# Fitting a Minibinder to a Macro Domain

A phenylalanine sits on a loop of the target, a Macro domain-containing protein, offering its aromatic ring to a 65-residue helical minibinder. The site also includes a second loop, which carries an arginine, and part of a helix.

Target sequence: MTEKTDIFVFGSNLAGRHGAGAALYALQKHGAVLFQGEGLQGRSYGIPTKDHQIRTLHLDNIRKHVEEFKEFARLHDDLTFYVTPIGCGLAGYKREQIRPMFEDMPCNCRFAETWDDADG

Starting binder: QSLKERFKKGEEWVGEENPTLKKGFEKVEKDPEKFKEFAEDFLKDLRGDENIKRIFKKALKIIFN

The predicted pose of the binder on its target:
């Protein structure tokens, strides 16, 4: 099998101001692109959980972005996506509100280990 | 030296220091004033990483000073 590229999936803001939390980690380690609020960027993928003013999006809006992510992942089976608990850090949602959105994710997606580490 | 020329100079310098950061500059190179507003907000948000902070501050000086 051809080696698959690993993609770090993080919660972003729509402005692409990757200055803290998982977004800063993505900028530092996975090639996230400043000014880019969503989608594939380097070896990372931004799922918006905050708007341009760094205000938390409603869950329905986050679900819409998660559906866009899952469709992207289905179309890119050469990539492996490691999904973090987006929206559960600075955006303030609980894991039980977010995790169900991902339960039908494509087979090239994995839950990152940070779901175990970031119990707050 | 025009603002566009100074922006390009800053963008190229950033690319030598951190090629990943250059990609962001390319997204806004047609609107340097939008870059300025973003950069000031980003520097306020940034939690740690003194190297990225240094690079952004110098880029602002190249472009706007």
């Amino acid at each position: 099998m051809t080696e698959k590229t690993d993609i770090f999936v993080f919660g972003s803001n729509l402005a692409g101001r990757h200055g803290a939390g998982a977004a800063l980690y993505a900028l530092q380690k996975h090639g996230a692109v400043l000014f880019q609020g969503e989608g594939l960027q380097g070896r990372s993928y931004g799922i918006p959980t905050k708007d341009h003013q760094i205000r938390t999006l409603h869950l329905d809006n986050i679900r819409k972005h998660v559906e866009e992510f899952k469709e992207f992942a289905r179309l890119h089976d050469d990539l492996t996506f490691y999904v973090t608990p987006i929206g559960c850090g600075l955006a303030g949602y609980k894991r039980e509100q977010i995790r169900p959105m991902f339960e039908d994710m494509p087979c090239n997606c994995r839950f990152a280990e940070t779901w175990d580490d970031a119990d707050g | 030296q025009s603002l566009k020329e100074r922006f390009k100079k800053g963008e190229e310098w950033v690319g030598e220091e951190n090629p990943t950061l250059k990609k962001g500059f390319e997204k806004v190179e047609k609107d340097p004033e939008k870059f300025k507003e973003f950069a000031e907000d980003f520097l306020k948000d940034l939690r740690g990483d003194e190297n990225i902070k240094r690079i952004f501050k110098k880029a602002l000086k190249i472009i706007f000073n």

The binder's second helix lies along target residues Gly31 to Gln36. Its third helix reaches from target Phe35 to Arg17, the following loop meets target Gly19, Leu24 and Gln28, and its fourth helix rests on target Leu27 and Leu34.

All structures and changes in binding described here come from computation, not experiment. Each trial mutates the template, the best design so far, which is replaced only when a variant outperforms it.

## The third helix and the loop beyond it

Trial 1 makes the mutation Phe38Glu in the third helix, where the original ring lies against target Gly16, Arg17, Leu34 and Phe35. Predicted affinity rises, and the variant becomes the template. Glu38 retains only the contact with target Phe35, so packing does not explain the gain. An acidic side chain may suit the neighborhood of the target's positive Arg17.

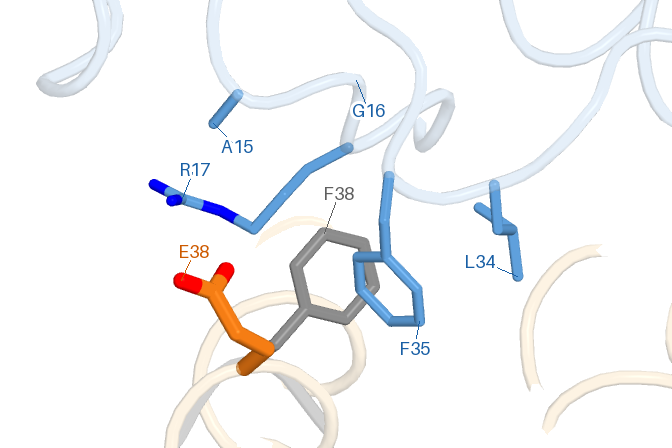
Phe38Glu beside target Arg17, Leu34 and Phe35, with the old side chain gray, the new one orange and target residues blue. Here and below, any dashes link polar atoms that lie close in one sampled model; the text counts only contacts that most of the models share.

Trial 2 tests Leu46His at a loop position that touches target Gly19 and Leu24. The result is a large predicted loss, and the binder can no longer be placed reliably. The polar imidazole is probably a poor substitute for leucine on this nonpolar patch.

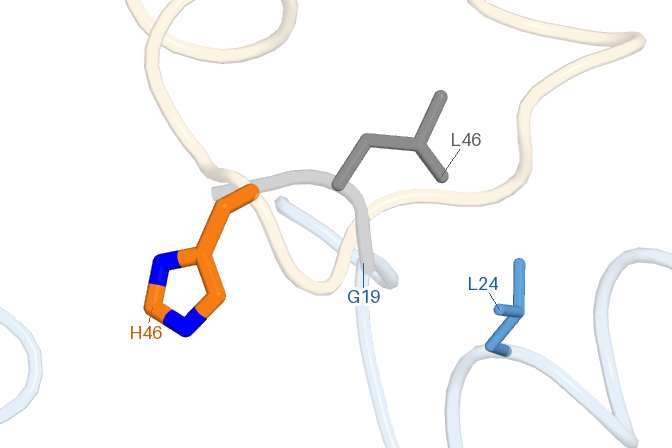
Leu46His near target Gly19 and Leu24, with the variant laid onto the template's pose.

Trial 3 replaces the same leucine, beside target Gly19 and Leu24, with Leu46Tyr. This variant underperforms in silico. The binder adopts a different pose, in which Tyr46 rests on target Gly31 and hydrogen-bonds to its backbone. Both substitutions suggest that the original site prefers a branched aliphatic side chain to a ring.

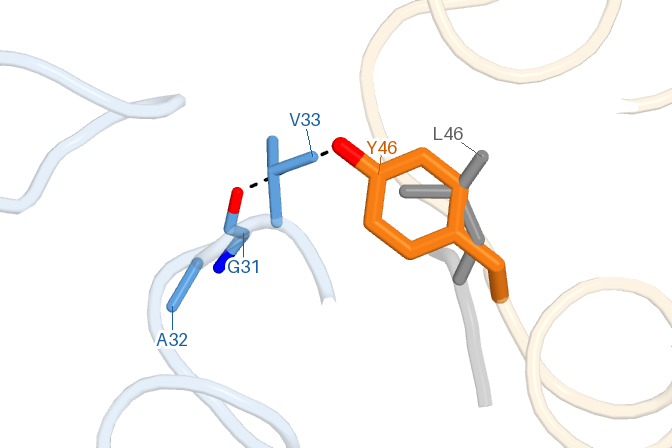
Leu46Tyr near target Gly31, Ala32 and Val33, with the template laid onto the new pose.

In trial 4, Ala39Phe enlarges a third-helix residue that only grazes target Phe35. Predicted affinity falls. The new ring settles against target Phe35, as do binder Lys27 and Phe42, but the binder's own Phe35 loses its contact there. The added bulk seems to disturb an existing fit.

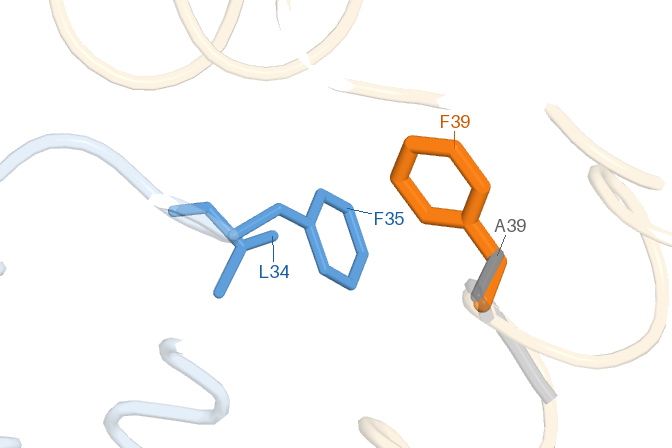
Ala39Phe beside target Leu34 and Phe35.

Trial 5 introduces Arg47Met in the loop. The arginine touches target Ala20, and its backbone hydrogen-bonds to the backbone of target Gly19. Predicted binding is essentially unchanged, so the template stays. Methionine preserves both interactions, which suggests that the positive charge contributes little.

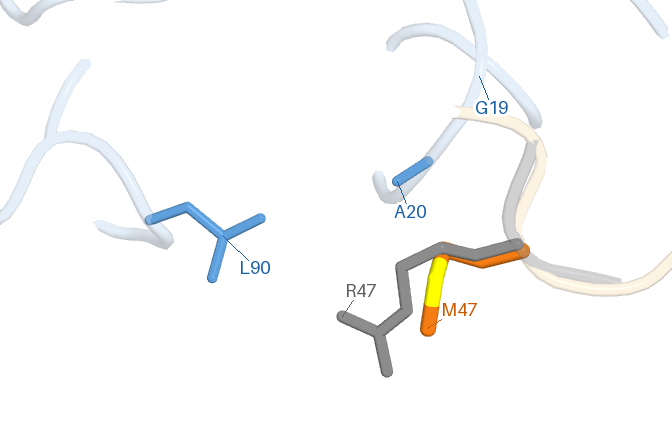
Arg47Met near target Gly19, Ala20 and Leu90.

Trial 6 probes the same contacts with target Gly19 and Ala20 through Arg47Gln. Predicted affinity holds steady, and arginine is retained. Both contacts again survive, as is reasonable for a position that works mainly through its backbone.

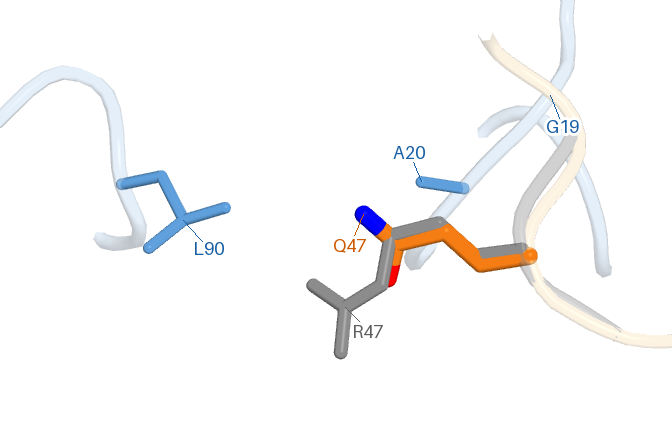
Arg47Gln near target Gly19, Ala20 and Leu90.

## Across the two target loops

Trial 7 places Gly24Glu in the second helix, where the glycine lightly brushes target Val33, Leu34 and Phe35. The mutation is predicted to diminish binding sharply, and no dependable pose emerges. Having no side chain, glycine probably lets the helix approach the target loop more closely than glutamate can.

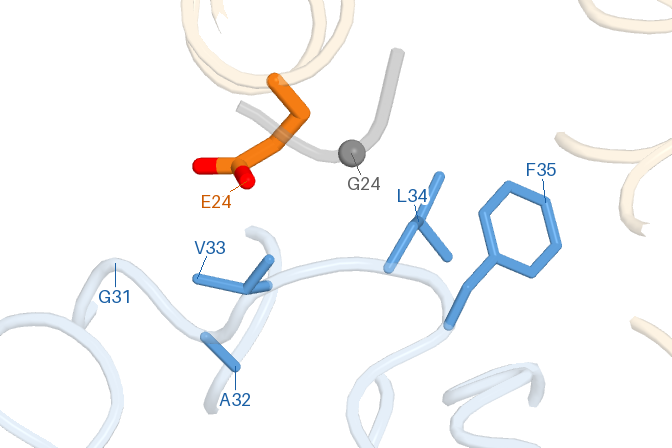
Gly24Glu beside the target loop from Gly31 to Phe35.

Trial 8 applies Asp45His to a third-helix residue that forms a salt bridge with target Arg17. Predicted affinity is lower than the template's. His45 leans on target Ile54, while binder Asp41 takes over the bridge. Since the arginine still has a partner, the cost may lie partly in how histidine fits.

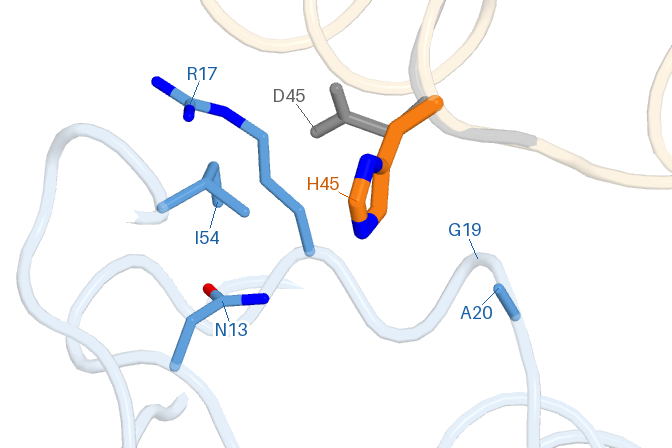
Asp45His near target Arg17, Gly19 and Ile54.

Trial 9 combines Lys23Glu, at a second-helix contact with target Val33, and Asp45Asn, at the bridge to target Arg17. Predicted affinity falls steeply, leaving the pose uncertain. One mutation reverses a charge and the other removes one, but their effects cannot be separated.

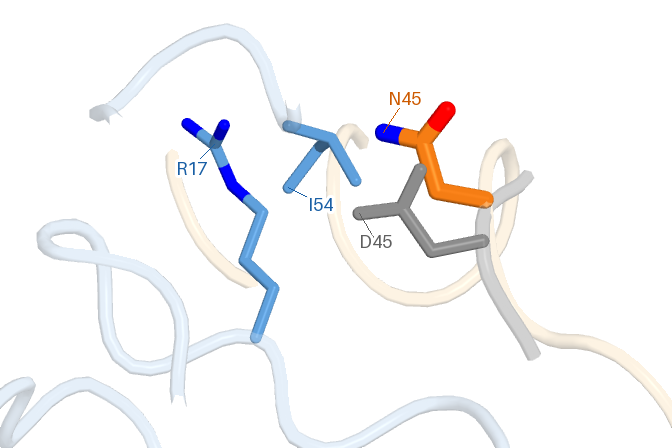
Asp45Asn near target Arg17 and Ile54.

Trial 10 pairs Glu38Trp with Phe56Ile. Binder Glu38 touches target Phe35, while Phe56, in the fourth helix, touches target Leu34 and Phe35. The pair gives a predicted loss. Trp38 covers target Gly16, Arg17, Leu34 and Phe35 and hydrogen-bonds to the backbone of target Ala15, and binder Asp41 gains a bridge to Arg17. However, Ile56 scarcely reaches target Leu34, and binder Leu21 and Phe42 both leave target Leu27. Packing lost in one place may outweigh contacts added in another, though neither mutation can be singled out.

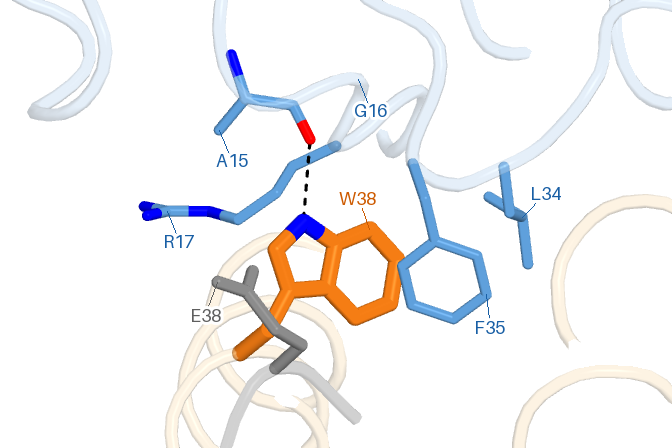
Glu38Trp among target Ala15, Arg17, Leu34 and Phe35.

Trial 11 joins Lys23Ile, at the contact with target Val33, to Arg47Leu, at the contacts with target Gly19 and Ala20. The variant underperforms badly in silico and has no well-defined placement. Isoleucine's branching near the backbone may fit poorly, but position 47's tolerance of methionine and glutamine need not extend to leucine.

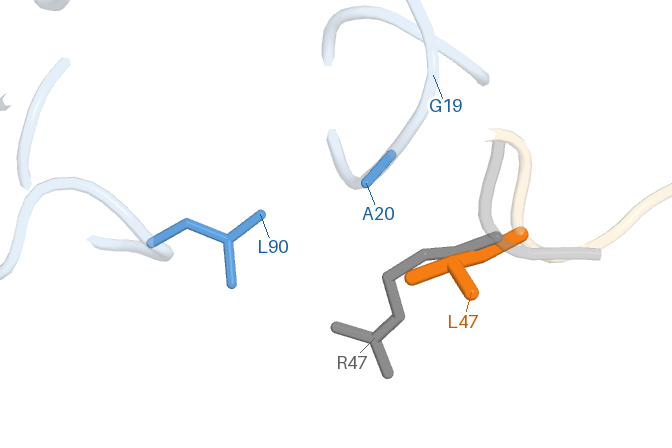
Arg47Leu near target Gly19, Ala20 and Leu90.

Trial 12 changes only the lysine lying against target Val33, with Lys23Met. It is predicted to diminish binding. Methionine still touches Val33, and binder Lys27 gains a hydrogen bond to target Gln36, so the contacts leave this result unexplained.

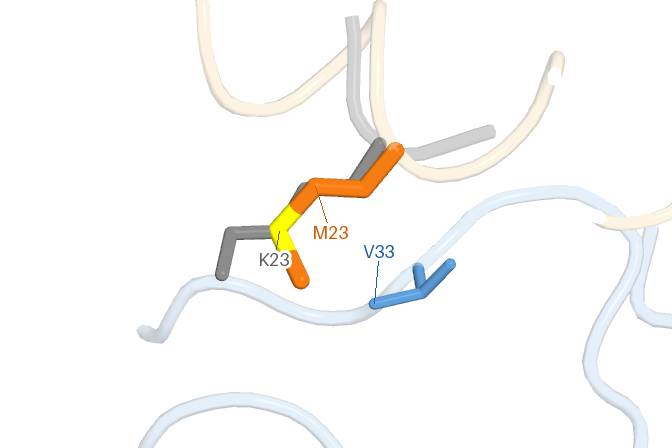
Lys23Met beside target Val33.

## The target helix, the arginine and the periphery

Trial 13 combines Leu21Ala and Asp49Leu. Binder Leu21, in the second helix, sits against target Leu27 and Leu34, and binder Asp49, in the loop, hydrogen-bonds to target Gln28. A large predicted loss follows, with no trustworthy pose. Alanine offers less nonpolar surface and leucine's side chain cannot hydrogen-bond, so either or both could be responsible.

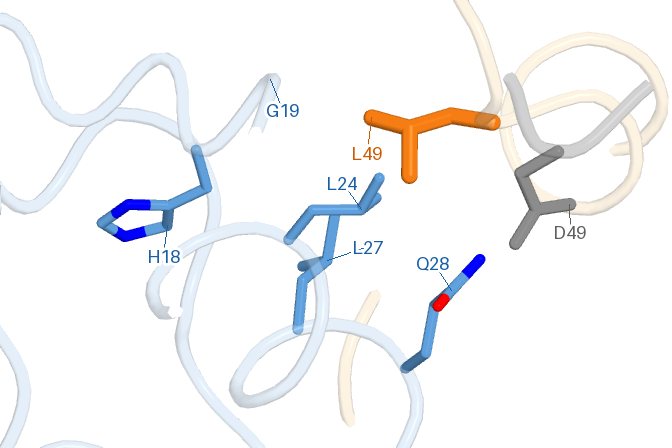
Asp49Leu near target Leu24, Leu27 and Gln28.

Trial 14 couples Asp45Val, at the bridge to target Arg17, with Phe56Leu, at the contact with target Leu34 and Phe35. Together they are predicted to boost binding, and both enter the template. Val45 only skims target Arg17 and Gly19, and Leu56 just reaches target Leu34. Binder Asp41 now bridges to Arg17, while binder Val28 and Phe42 lose contact with target Phe35 and Leu27, respectively. Removing one of two neighboring acids may ease repulsion within the third helix. Still, the Asp41 bridge also appears in trials 8 and 10, so it cannot alone explain the gain, and neither mutation is tested by itself.

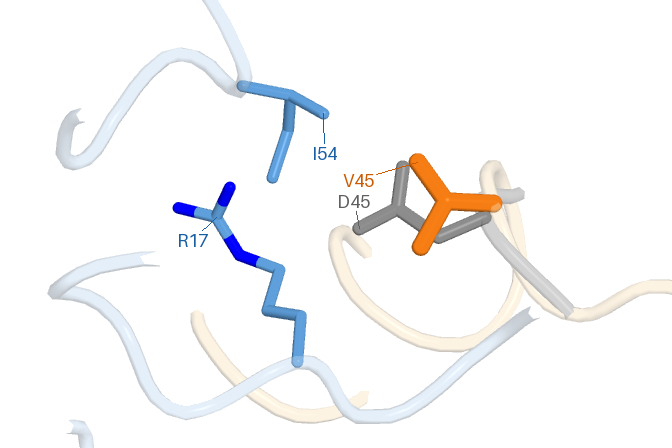
Asp45Val near target Arg17 and Ile54.

Trial 15 makes Lys30Asn in the loop after the second helix, where the lysine has no lasting contact with the target. Predicted affinity is higher, and the mutation is carried forward. Asn30 also stays clear of the target, but binder Lys27 and Val28 gain packing against target Phe35. Asparagine often suits turns, so it may help position the adjoining helix.

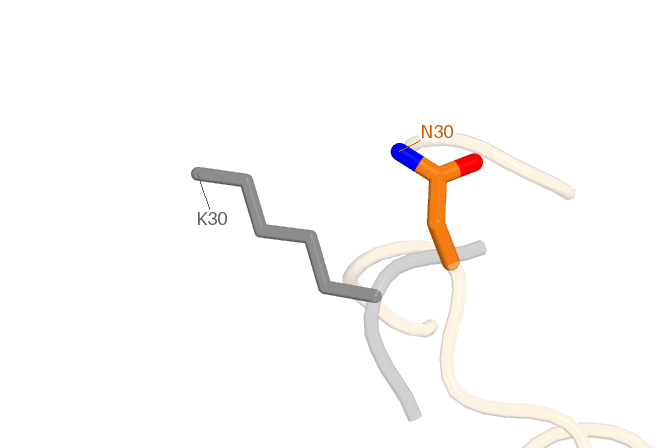
Lys30Asn, with no target residue close enough to be drawn.

Trial 16 tests Asp41Trp in the third helix, where the aspartate lies against target Arg17 and forms a salt bridge with it. Predicted affinity falls sharply, and the model settles on no reliable arrangement. Tryptophan cannot pair charges with the arginine, and position 45 no longer offers an acid in its place. The ring's bulk may add to the cost.

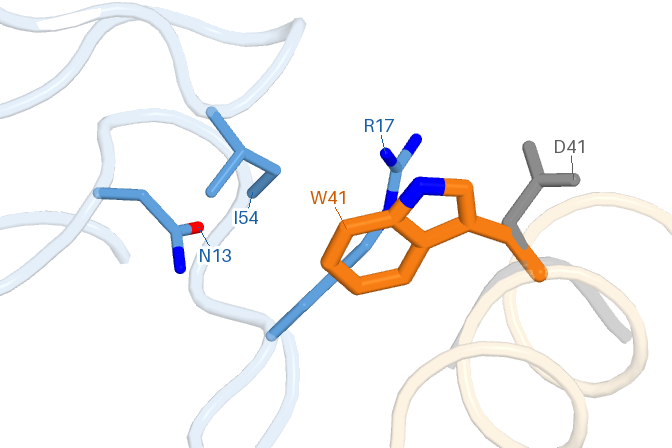
Asp41Trp near target Asn13, Arg17 and Ile54, with the variant laid onto the template's pose.

## The whole interface

The best design carries Lys30Asn, Phe38Glu, Asp45Val and Phe56Leu. It far outperforms the starting binder in silico, and in its confidently modelled interface both Glu38 and Asp41 form salt bridges with target Arg17.

Final binder: QSLKERFKKGEEWVGEENPTLKKGFEKVENDPEKFKEEAEDFLKVLRGDENIKRILKKALKIIFN

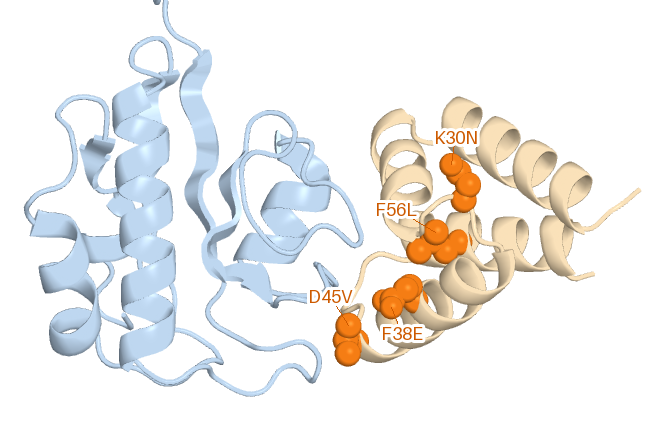
The final complex, with the target pale blue, the binder pale orange and side chains that differ from the start as orange spheres.

The predictions favor a binder that meets target Arg17 with acids at positions 38 and 41 and surrounds target Phe35 with its own Lys27, Val28, Phe35 and Glu38. Nearby, they favor glycine at binder position 24, alanine at 39 and lysine at 23. Binder Leu21, Phe42, Leu46 and Ile52 supply nonpolar packing, and Asp49 supplies a hydrogen bond to target Gln28. Position 47 bonds through its backbone and accepts arginine, methionine or glutamine. Binder Val45 and Leu56 are favored as a pair, and Asn30 appears to help indirectly.

The changes to avoid, on these predictions, are glutamate at the close approach of position 24, methionine at 23, and the rings tried at 39, 41, 45 and 46. On this target, adding contacts does not reliably raise predicted affinity.